# Swapping residues in a minibinder against a nuclear transport factor 2 family protein

The target was a nuclear transport factor 2 family protein from Flavobacteriales.

Target sequence: MKKYILFTIIAFVAFSCETKTVEVETGGGEIVMGQYAGEKLFFASDETVEIAKTMVNAYSNKDFDLVNQYSADTVYFKPPQGGEYIPIPIPANDFLAMLTDPYDSIVRNIRSIVPLKRKEGDNAGVYINFDETTYGKDGTVTKSNIIDRMWVRDGKVYRIEQWVAESN

Starting binder: MEDDEFDDYDDYLEKSAKKYFEVAEKFVKEFEEKLKNKKTPEEKKAAVRKEIKKFREEAKDSDSRSFYIYVLVVYELLKILRELE

Predicted complex (target, then binder):
């Protein structure tokens, strides 16, 4: 009996001494519907934050090569009006030039970036909240608050959904 | 269509995008039929440039959805123009 008690104590101590840094669950929220309903959301890597930041700023800087570098072969864009995804083929230079051509300048100021992923998922949904002021060639100035949800896998953006609130 | 925003669901994205692409391709295909009536590469290039200008102007006054369709049309016309060079 004392041998078994000693082995039990050793096993219990060894099991208790297997303490590792407990993985802190970051409070990224939860998935409510779909096949992953009930799963918790975690914060994705700092790399996904930098990709989203780079994409937002590259667009307003008209650095389309940098946009292409961080984009998959096709980026599926759902515009703020809703509906179906628009397939943007990469390199997107002609597409982006048409979007930006009406403006002399585009100024973006990022407010916050929240990168979310599933624990076992391969992709991240990065919410990036920014203000945009466009200075039109016709003299029109438009101010908006924009939220992009940029989907990143394998270090590239492949899907974007956008929400816009105009402040003028 | 049931989608899961955290699934990669490439097939769904392609099917969803197909409606925009089909409308843009319809405009391009109708134009390509008219292009067959031009005799020389120079006449074809001039016709393509005129069509690009038309859709760029239409995009300026369009609603948001039409704008993206017209941008896709111009993208395809620029590819055609480059192929004629």

All structures and outcomes here were computed with a structural model, so they are plausible but unmeasured.

## Lys19 to Met and Tyr75 to Asp

In the starting binder, which was the first template, Lys19 formed a salt bridge with target Glu84, and Tyr75 lay against target Pro89 and Asp94. Next to the template, the design with Lys19 to Met and Tyr75 to Asp was predicted to bind about equally well.

Met19 made no lasting contact, and Asp75 only grazed Pro89. Neither original interaction seemed essential, but the swaps were not kept.

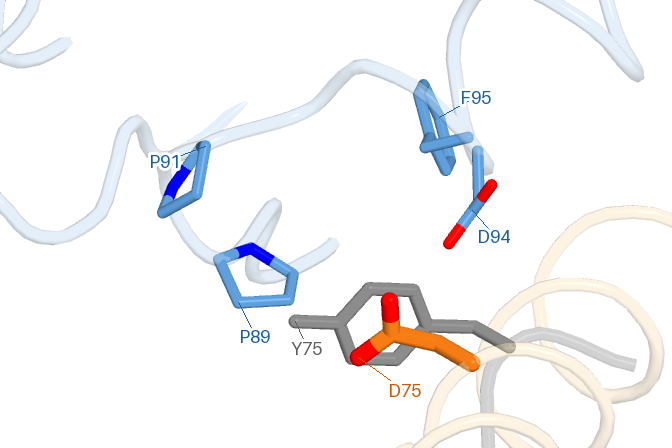
Tyr75 to Asp near target Pro89, Pro91, Asp94 and Phe95, with the old side chain gray, the new one orange and target residues blue. These views use one predicted model apiece and draw its polar contacts as dashes; the text follows the consensus of the predictions, so the two can differ.

## Met1 to Tyr, Asp4 to Phe and Asp8 to Trp

In the binder's N-terminal loop, Met1 had no steady partner, while Asp4 hydrogen-bonded to the backbone of target Gln35 and touched Tyr36. Binder Asp8 hydrogen-bonded to target Asn123 and Tyr158 and paired with Arg153. Think of these three aromatic swaps as a predicted downgrade to binding.

The model could not place this design reliably, and it was dropped. Losing Asp8's polar contacts was one possible cause, though the swaps were not separated.

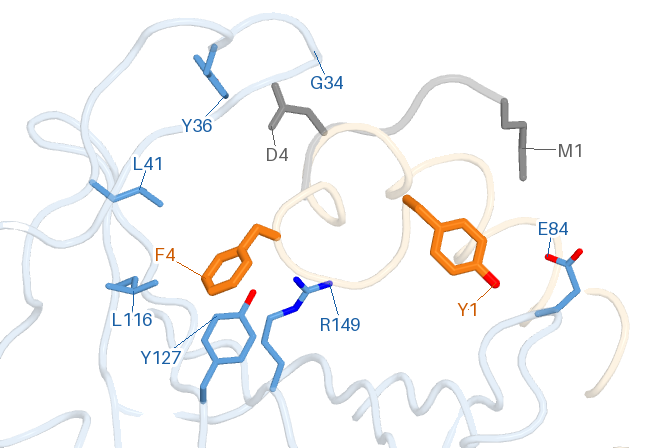
Asp4 to Phe and Met1 to Tyr, laid onto the template's pose, with target Gly34, Tyr36, Leu41, Glu84 and Arg149.

## Asp10 to Gly and Leu78 to Ala

Binder Asp10, in the loop, formed a salt bridge with target Arg153, and Leu78, in helix 3, rested on target Asp94. Placed in the template, Asp10 to Gly and Leu78 to Ala seemed inconsequential for modelled binding.

The salt bridge disappeared, Ala78 hardly reached Asp94, and some packing was lost elsewhere. Either these contacts mattered little or the swaps offset each other. The template stayed.

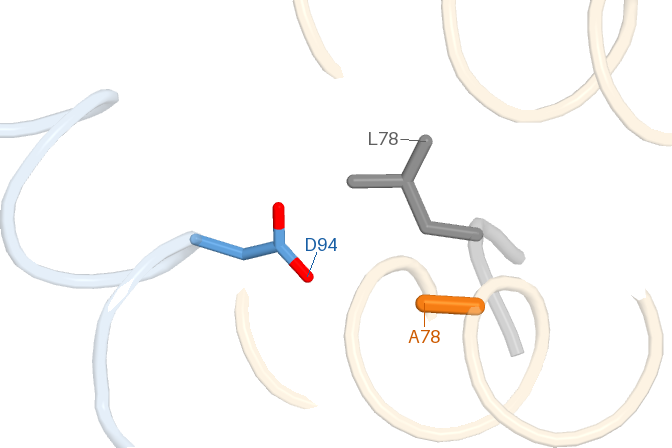
Leu78 to Ala beside target Asp94.

## Tyr12 to Leu, Leu13 to Gln and Glu14 to Gln

In helix 1, binder Leu13 sat among target Tyr76, Tyr85, Tyr158 and Arg159. Its neighbors Tyr12 and Glu14 only brushed target Tyr85 and Tyr76, respectively. With all three swapped, predicted recognition of the target was poorer than in the template.

No dependable pose emerged, and the design was set aside. Polar glutamine in a largely aromatic pocket was the likeliest cause, although the other swaps may have contributed.

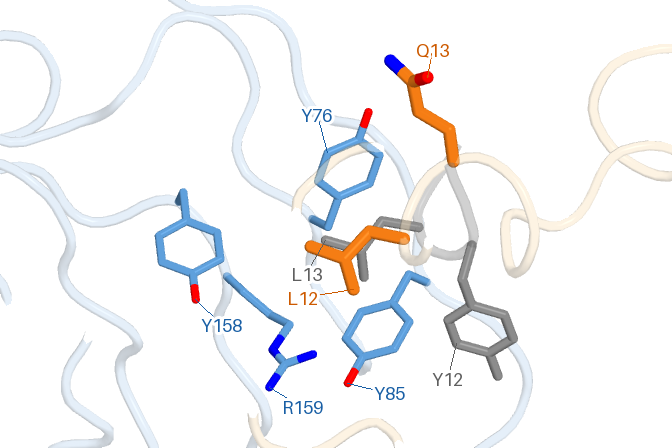
Leu13 to Gln and Tyr12 to Leu with target Tyr76, Tyr85, Tyr158 and Arg159.

## Phe6 to Leu and Ala17 to Ser

Binder Phe6 reached from the loop into a pocket of target Ile31, Leu41, Leu116, Lys117, Arg118 and Trp151. Binder Ala17 touched target Tyr76 and Pro87. Compared with the template, the Phe6 to Leu and Ala17 to Ser design was expected to bind worse.

Its placement was uncertain, and it was discarded. Leucine may have underfilled the pocket, or serine's hydroxyl may have suited its nonpolar surroundings poorly.

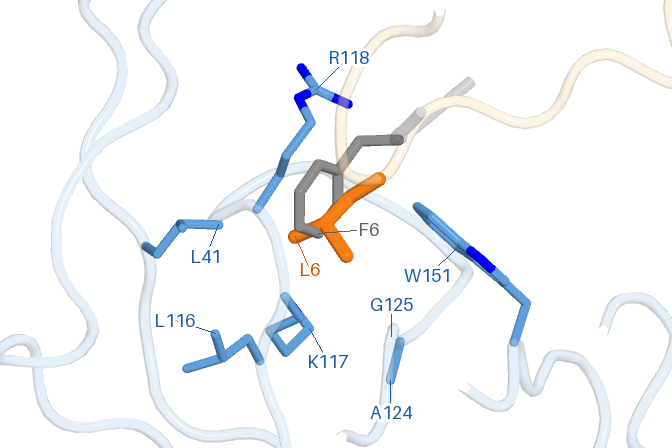
Phe6 to Leu among target Leu41, Leu116, Lys117, Arg118 and Trp151.

## Lys19 to His

Binder Lys19, in helix 1, lay against target Glu84 and paired with its charge. Consider Lys19 to His a neutral swap for predicted binding.

His19 made only glancing contact with Glu84, and binder Ser16 lost its hydrogen bond to that residue. As with methionine, the salt bridge looked dispensable, perhaps because water competes well for such charges. The template was unchanged.

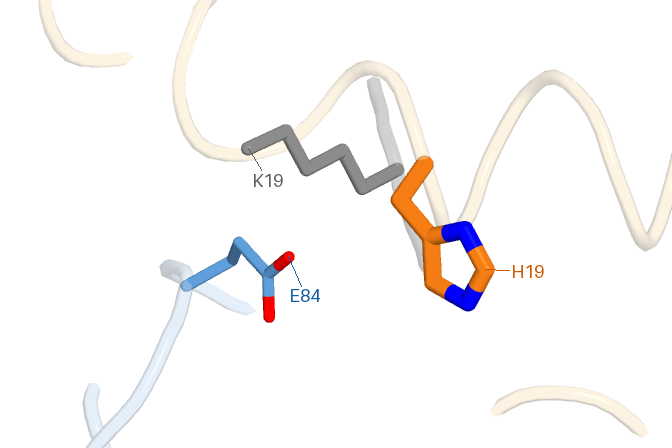
Lys19 to His beside target Glu84.

## Glu14 to Gln and Leu72 to Asn

Binder Glu14 skimmed target Tyr76, while Leu72, in helix 3, pressed against target Ile86. In the template, Glu14 to Gln with Leu72 to Asn appeared unfavorable to computed binding.

The model found no convincing arrangement, and neither swap was kept. Asparagine probably spoiled a hydrophobic contact, but Gln14, present in an earlier losing design too, could not be cleared.

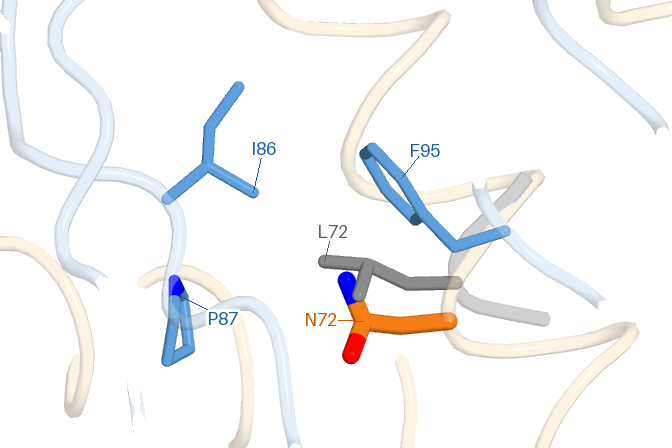
Leu72 to Asn, laid onto the template's pose, near target Ile86, Pro87 and Phe95.

## Tyr9 to Trp and Arg56 to Phe

Binder Tyr9, in the loop, leaned on target Arg159 and hydrogen-bonded to it. Arg56, in binder helix 2, touched target Met98. With Tyr9 to Trp and Arg56 to Phe, modelled recognition fell below the template's.

The pose was too uncertain to show why, and the design was dropped. Tryptophan is bulkier than tyrosine and lacks its hydroxyl, which might have disturbed the Arg159 contact, but either swap could have been responsible.

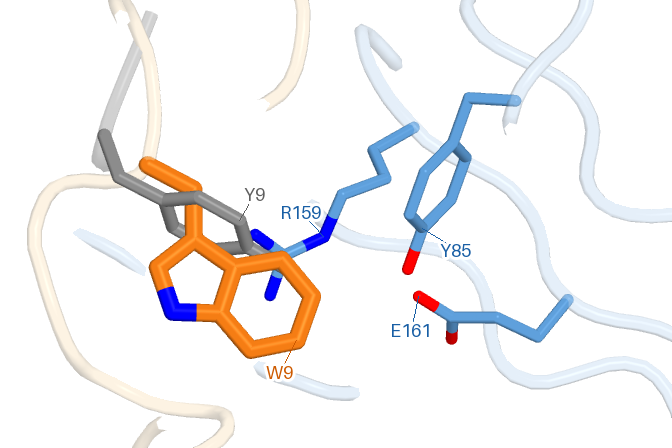
Tyr9 to Trp near target Tyr85, Arg159 and Glu161.

## Leu13 to Phe

This swap changed only binder Leu13, nestled among target Tyr76, Tyr85, Tyr158 and Arg159. Next to the template, the Leu13 to Phe design was predicted to bind worse.

It had no trustworthy pose and was not kept. Phenylalanine is also hydrophobic, so the pocket probably selected for size and shape, preferring a branched chain to a larger, flat ring.

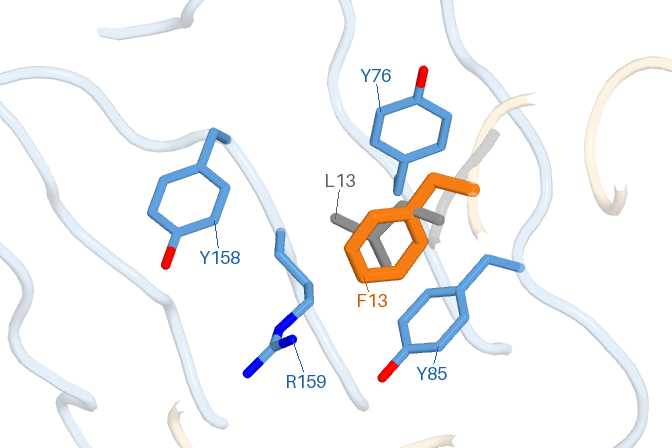
Leu13 to Phe among target Tyr76, Tyr85, Tyr158 and Arg159.

## Asp4 to Leu

Binder Asp4 hydrogen-bonded to the backbone of target Gln35 and rested on Tyr36. Think of Asp4 to Leu as neutral for predicted binding.

Leu4 settled on target Met33 instead, while binder Asp3 gained a hydrogen bond to target Tyr85 and salt bridges with Arg149 and Arg159. Gains and losses apparently balanced, and the template stayed.

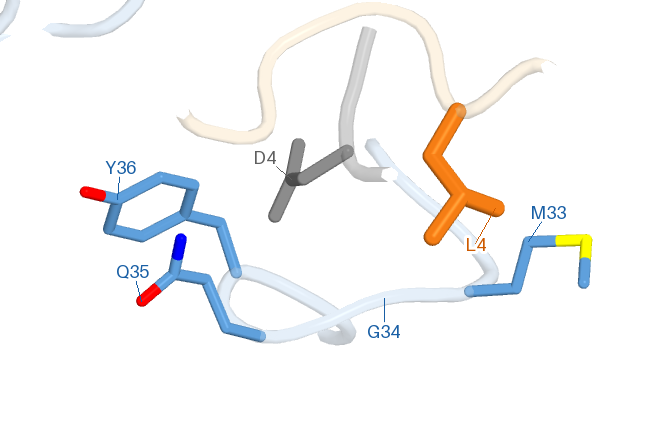
Asp4 to Leu beside target Met33, Gly34, Gln35 and Tyr36.

## Asp4 to Leu and Tyr12 to Ala

The same swap, beside target Gln35 and Tyr36, was joined by Tyr12 to Ala, which removed a ring that grazed target Tyr85. In the template, the pair seemed to make little difference to computed binding.

Leu4 again met target Met33, and Ala12 had no stable contact. The Tyr12 ring thus looked expendable, which pointed further toward Gln13 in the earlier helix 1 triple swap. Neither swap was carried forward.

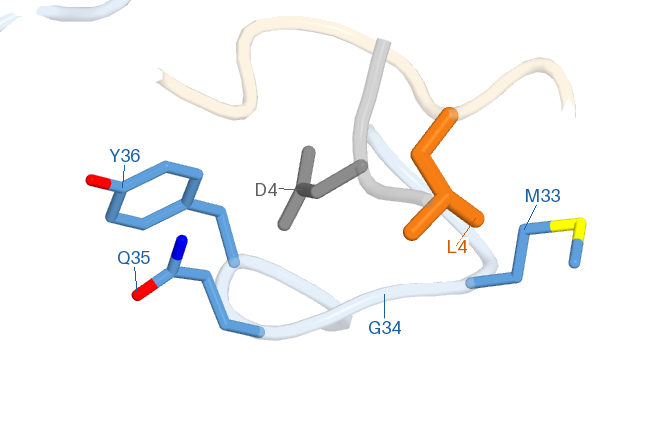
Asp4 to Leu with target Met33 through Tyr36.

## Asp4 to Tyr and Tyr20 to Pro

Binder Asp4 contacted target Gln35 and Tyr36, and Tyr20, in helix 1, lay on target Glu84 and Ile86. With Asp4 to Tyr and Tyr20 to Pro, predicted recognition improved, and this design became the template.

Tyr4 covered target Met33 and Gly34, while Pro20 retained the old tyrosine's partners. Binder Asp3 gained a salt bridge with target Lys78 and contacts with Tyr85, though some contacts elsewhere faded. A flat ring may have suited the surface around glycine, and compact proline may have fitted closely despite its tendency to disrupt helices. Neither swap could be credited alone.

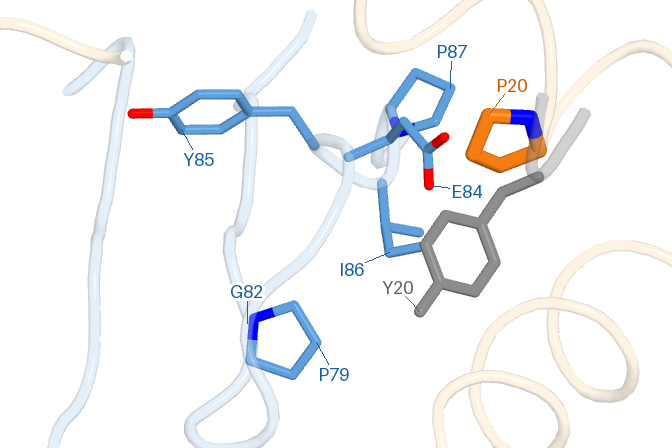
Tyr20 to Pro near target Glu84, Tyr85, Ile86 and Pro87.

## Leu72 to Tyr

In the new template, binder Leu72 was tucked against target Ile86, Pro87 and Phe95. Count Leu72 to Tyr as a large downgrade to predicted binding.

The model could not settle on a pose, and the swap was rejected. Tyrosine was probably too large or too polar for this patch. Together with the asparagine design, this suggested a preference for a medium-sized, nonpolar side chain.

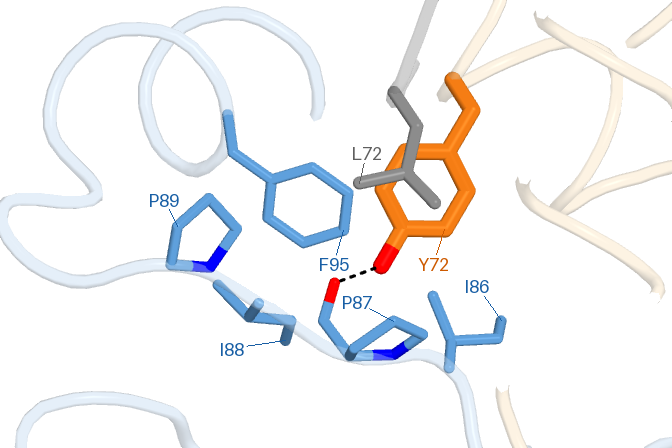
Leu72 to Tyr near target Ile86, Pro87, Ile88, Pro89 and Phe95.

## Phe6 to Trp

Binder Phe6 occupied the pocket lined by target Ile31, Leu41, Leu116, Lys117, Arg118 and Trp151. Placed in the template, Phe6 to Trp appeared favorable to modelled binding, and it was carried forward.

Trp6 touched the same residues, so its larger ring system probably filled the space more completely. That would also fit the poorer design with leucine here. Nearby, binder Asp3 lost contacts with target Tyr85 and Arg159 but escaped the like charge of target Glu161.

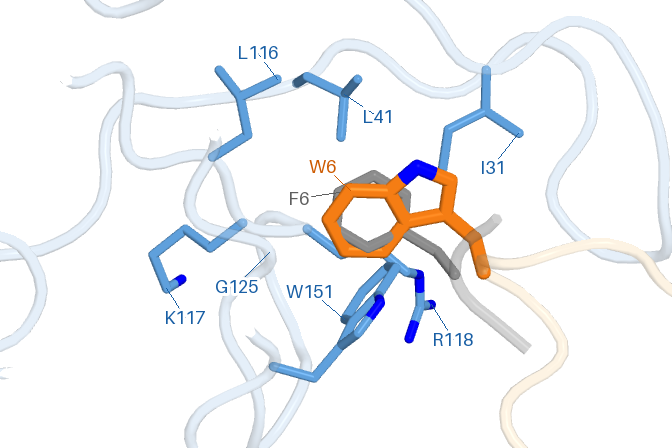
Phe6 to Trp among target Ile31, Leu41, Leu116, Lys117, Arg118, Gly125 and Trp151.

## Asp3 to Leu, Glu5 to Asp and Arg65 to Gln

Binder Asp3 paired with target Lys78. Binder Glu5 paired with target Arg149, touched Trp151 and bonded through its backbone to Arg159. Arg65, in binder helix 3, lay along target Gly83 and Glu84, hydrogen-bonded to the backbone of Gly82 and Glu84, and formed a salt bridge with Glu84. Next to the template, the design with all three swaps was predicted to bind better, and it took over as template.

Leu3 had no steady partner, and Asp5 kept the Arg149 and Arg159 interactions. Gln65 preserved the backbone hydrogen bonds without the salt bridge. Binder Ser16 regained its bond to target Glu84, and binder Val71 reached target Leu99. Shorter side chains may have let the helices seat better, but no single swap was isolated.

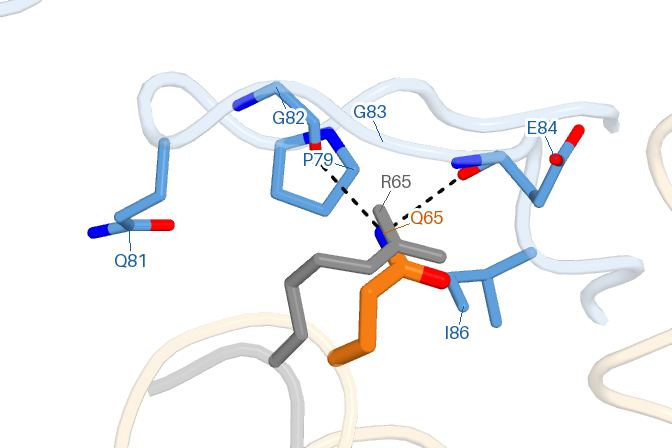
Arg65 to Gln near target Gln81, Gly82, Gly83 and Glu84.

## Leu13 to Lys and Pro20 to Ile

Binder Leu13 still sat among the target's pocket tyrosines and Arg159, while Pro20 touched target Glu84 and Ile86. With Leu13 to Lys and Pro20 to Ile, computed recognition was far poorer than in the template, which was retained.

Lys13 kept only target Tyr76, and Ile20 scarcely reached Ile86. Binder Gln65 also lost its hold on the target's Gly82 to Glu84 loop. A positive charge near Arg159 was a plausible cause, consistent with the other losses at position 13, although Ile20 may have helped displace the helices.

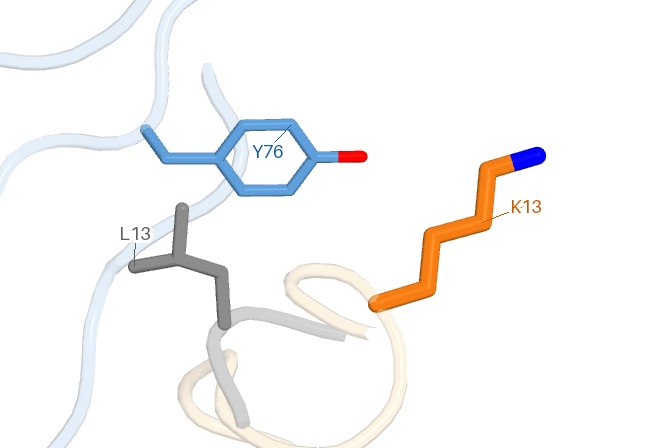
Leu13 to Lys beside target Tyr76, with the old binder laid onto the new pose.

## Asp10 to Gly

Binder Asp10, in the loop leading into helix 1, formed a salt bridge with target Arg153. Think of Asp10 to Gly, here on its own, as a predicted upgrade to binding. It was kept.

Gly10 made no persistent contact, but binder Trp6 now reached target Gly125 and binder Asp8 hydrogen-bonded to target Gln35. Glycine's flexibility may have let the loop settle more closely. The swap had been neutral alongside Leu78 to Ala, so either that partner masked a benefit or the benefit depended on the later template.

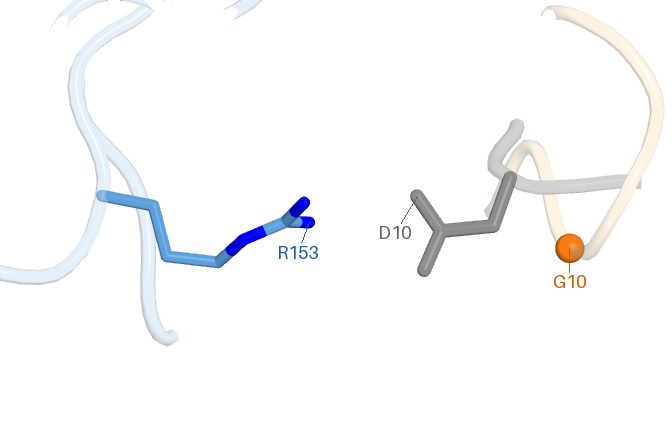
Asp10 to Gly beside target Arg153.

## The resulting design and what the target favored

The best design carried Asp3 to Leu, Asp4 to Tyr, Glu5 to Asp, Phe6 to Trp, Asp10 to Gly, Tyr20 to Pro and Arg65 to Gln. It was predicted to bind far better than the start, with a confidently modelled interface.

Final binder: MELYDWDDYGDYLEKSAKKPFEVAEKFVKEFEEKLKNKKTPEEKKAAVRKEIKKFREEAKDSDSQSFYIYVLVVYELLKILRELE

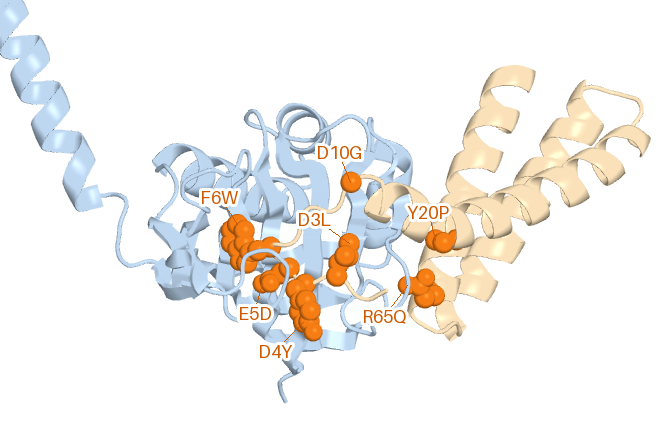
The final complex, with the target pale blue, the binder pale orange and side chains that differ from the start as orange spheres.

The predictions favored hydrophobic anchors of particular sizes at binder positions 6, 13 and 72. Position 6 did best with tryptophan in the pocket around target Leu116 and Trp151. Leucine suited position 13, among the target's tyrosines, and position 72, against target Pro87 and Phe95. Binder Phe67, Tyr68 and Val71 extended that nonpolar face over target Phe95, Met98 and Leu99, though they were never varied.

Around the anchors, the favored binder had a flexible glycine at 10, an acid at 5 facing target Arg149, and a hydrogen-bond donor at 65 for the backbone of target Gly82 and Glu84. Tyr4 and Pro20 were favored as a pair. Salt bridges from binder positions 3, 10, 19 and 65 appeared dispensable.

The predictions argued most directly against aromatic rings at 13 or 72. From combined swaps, they also cautioned against polar side chains at either site, a positive charge at 13, a smaller residue at 6, and adding several bulky rings to the N-terminal loop at once.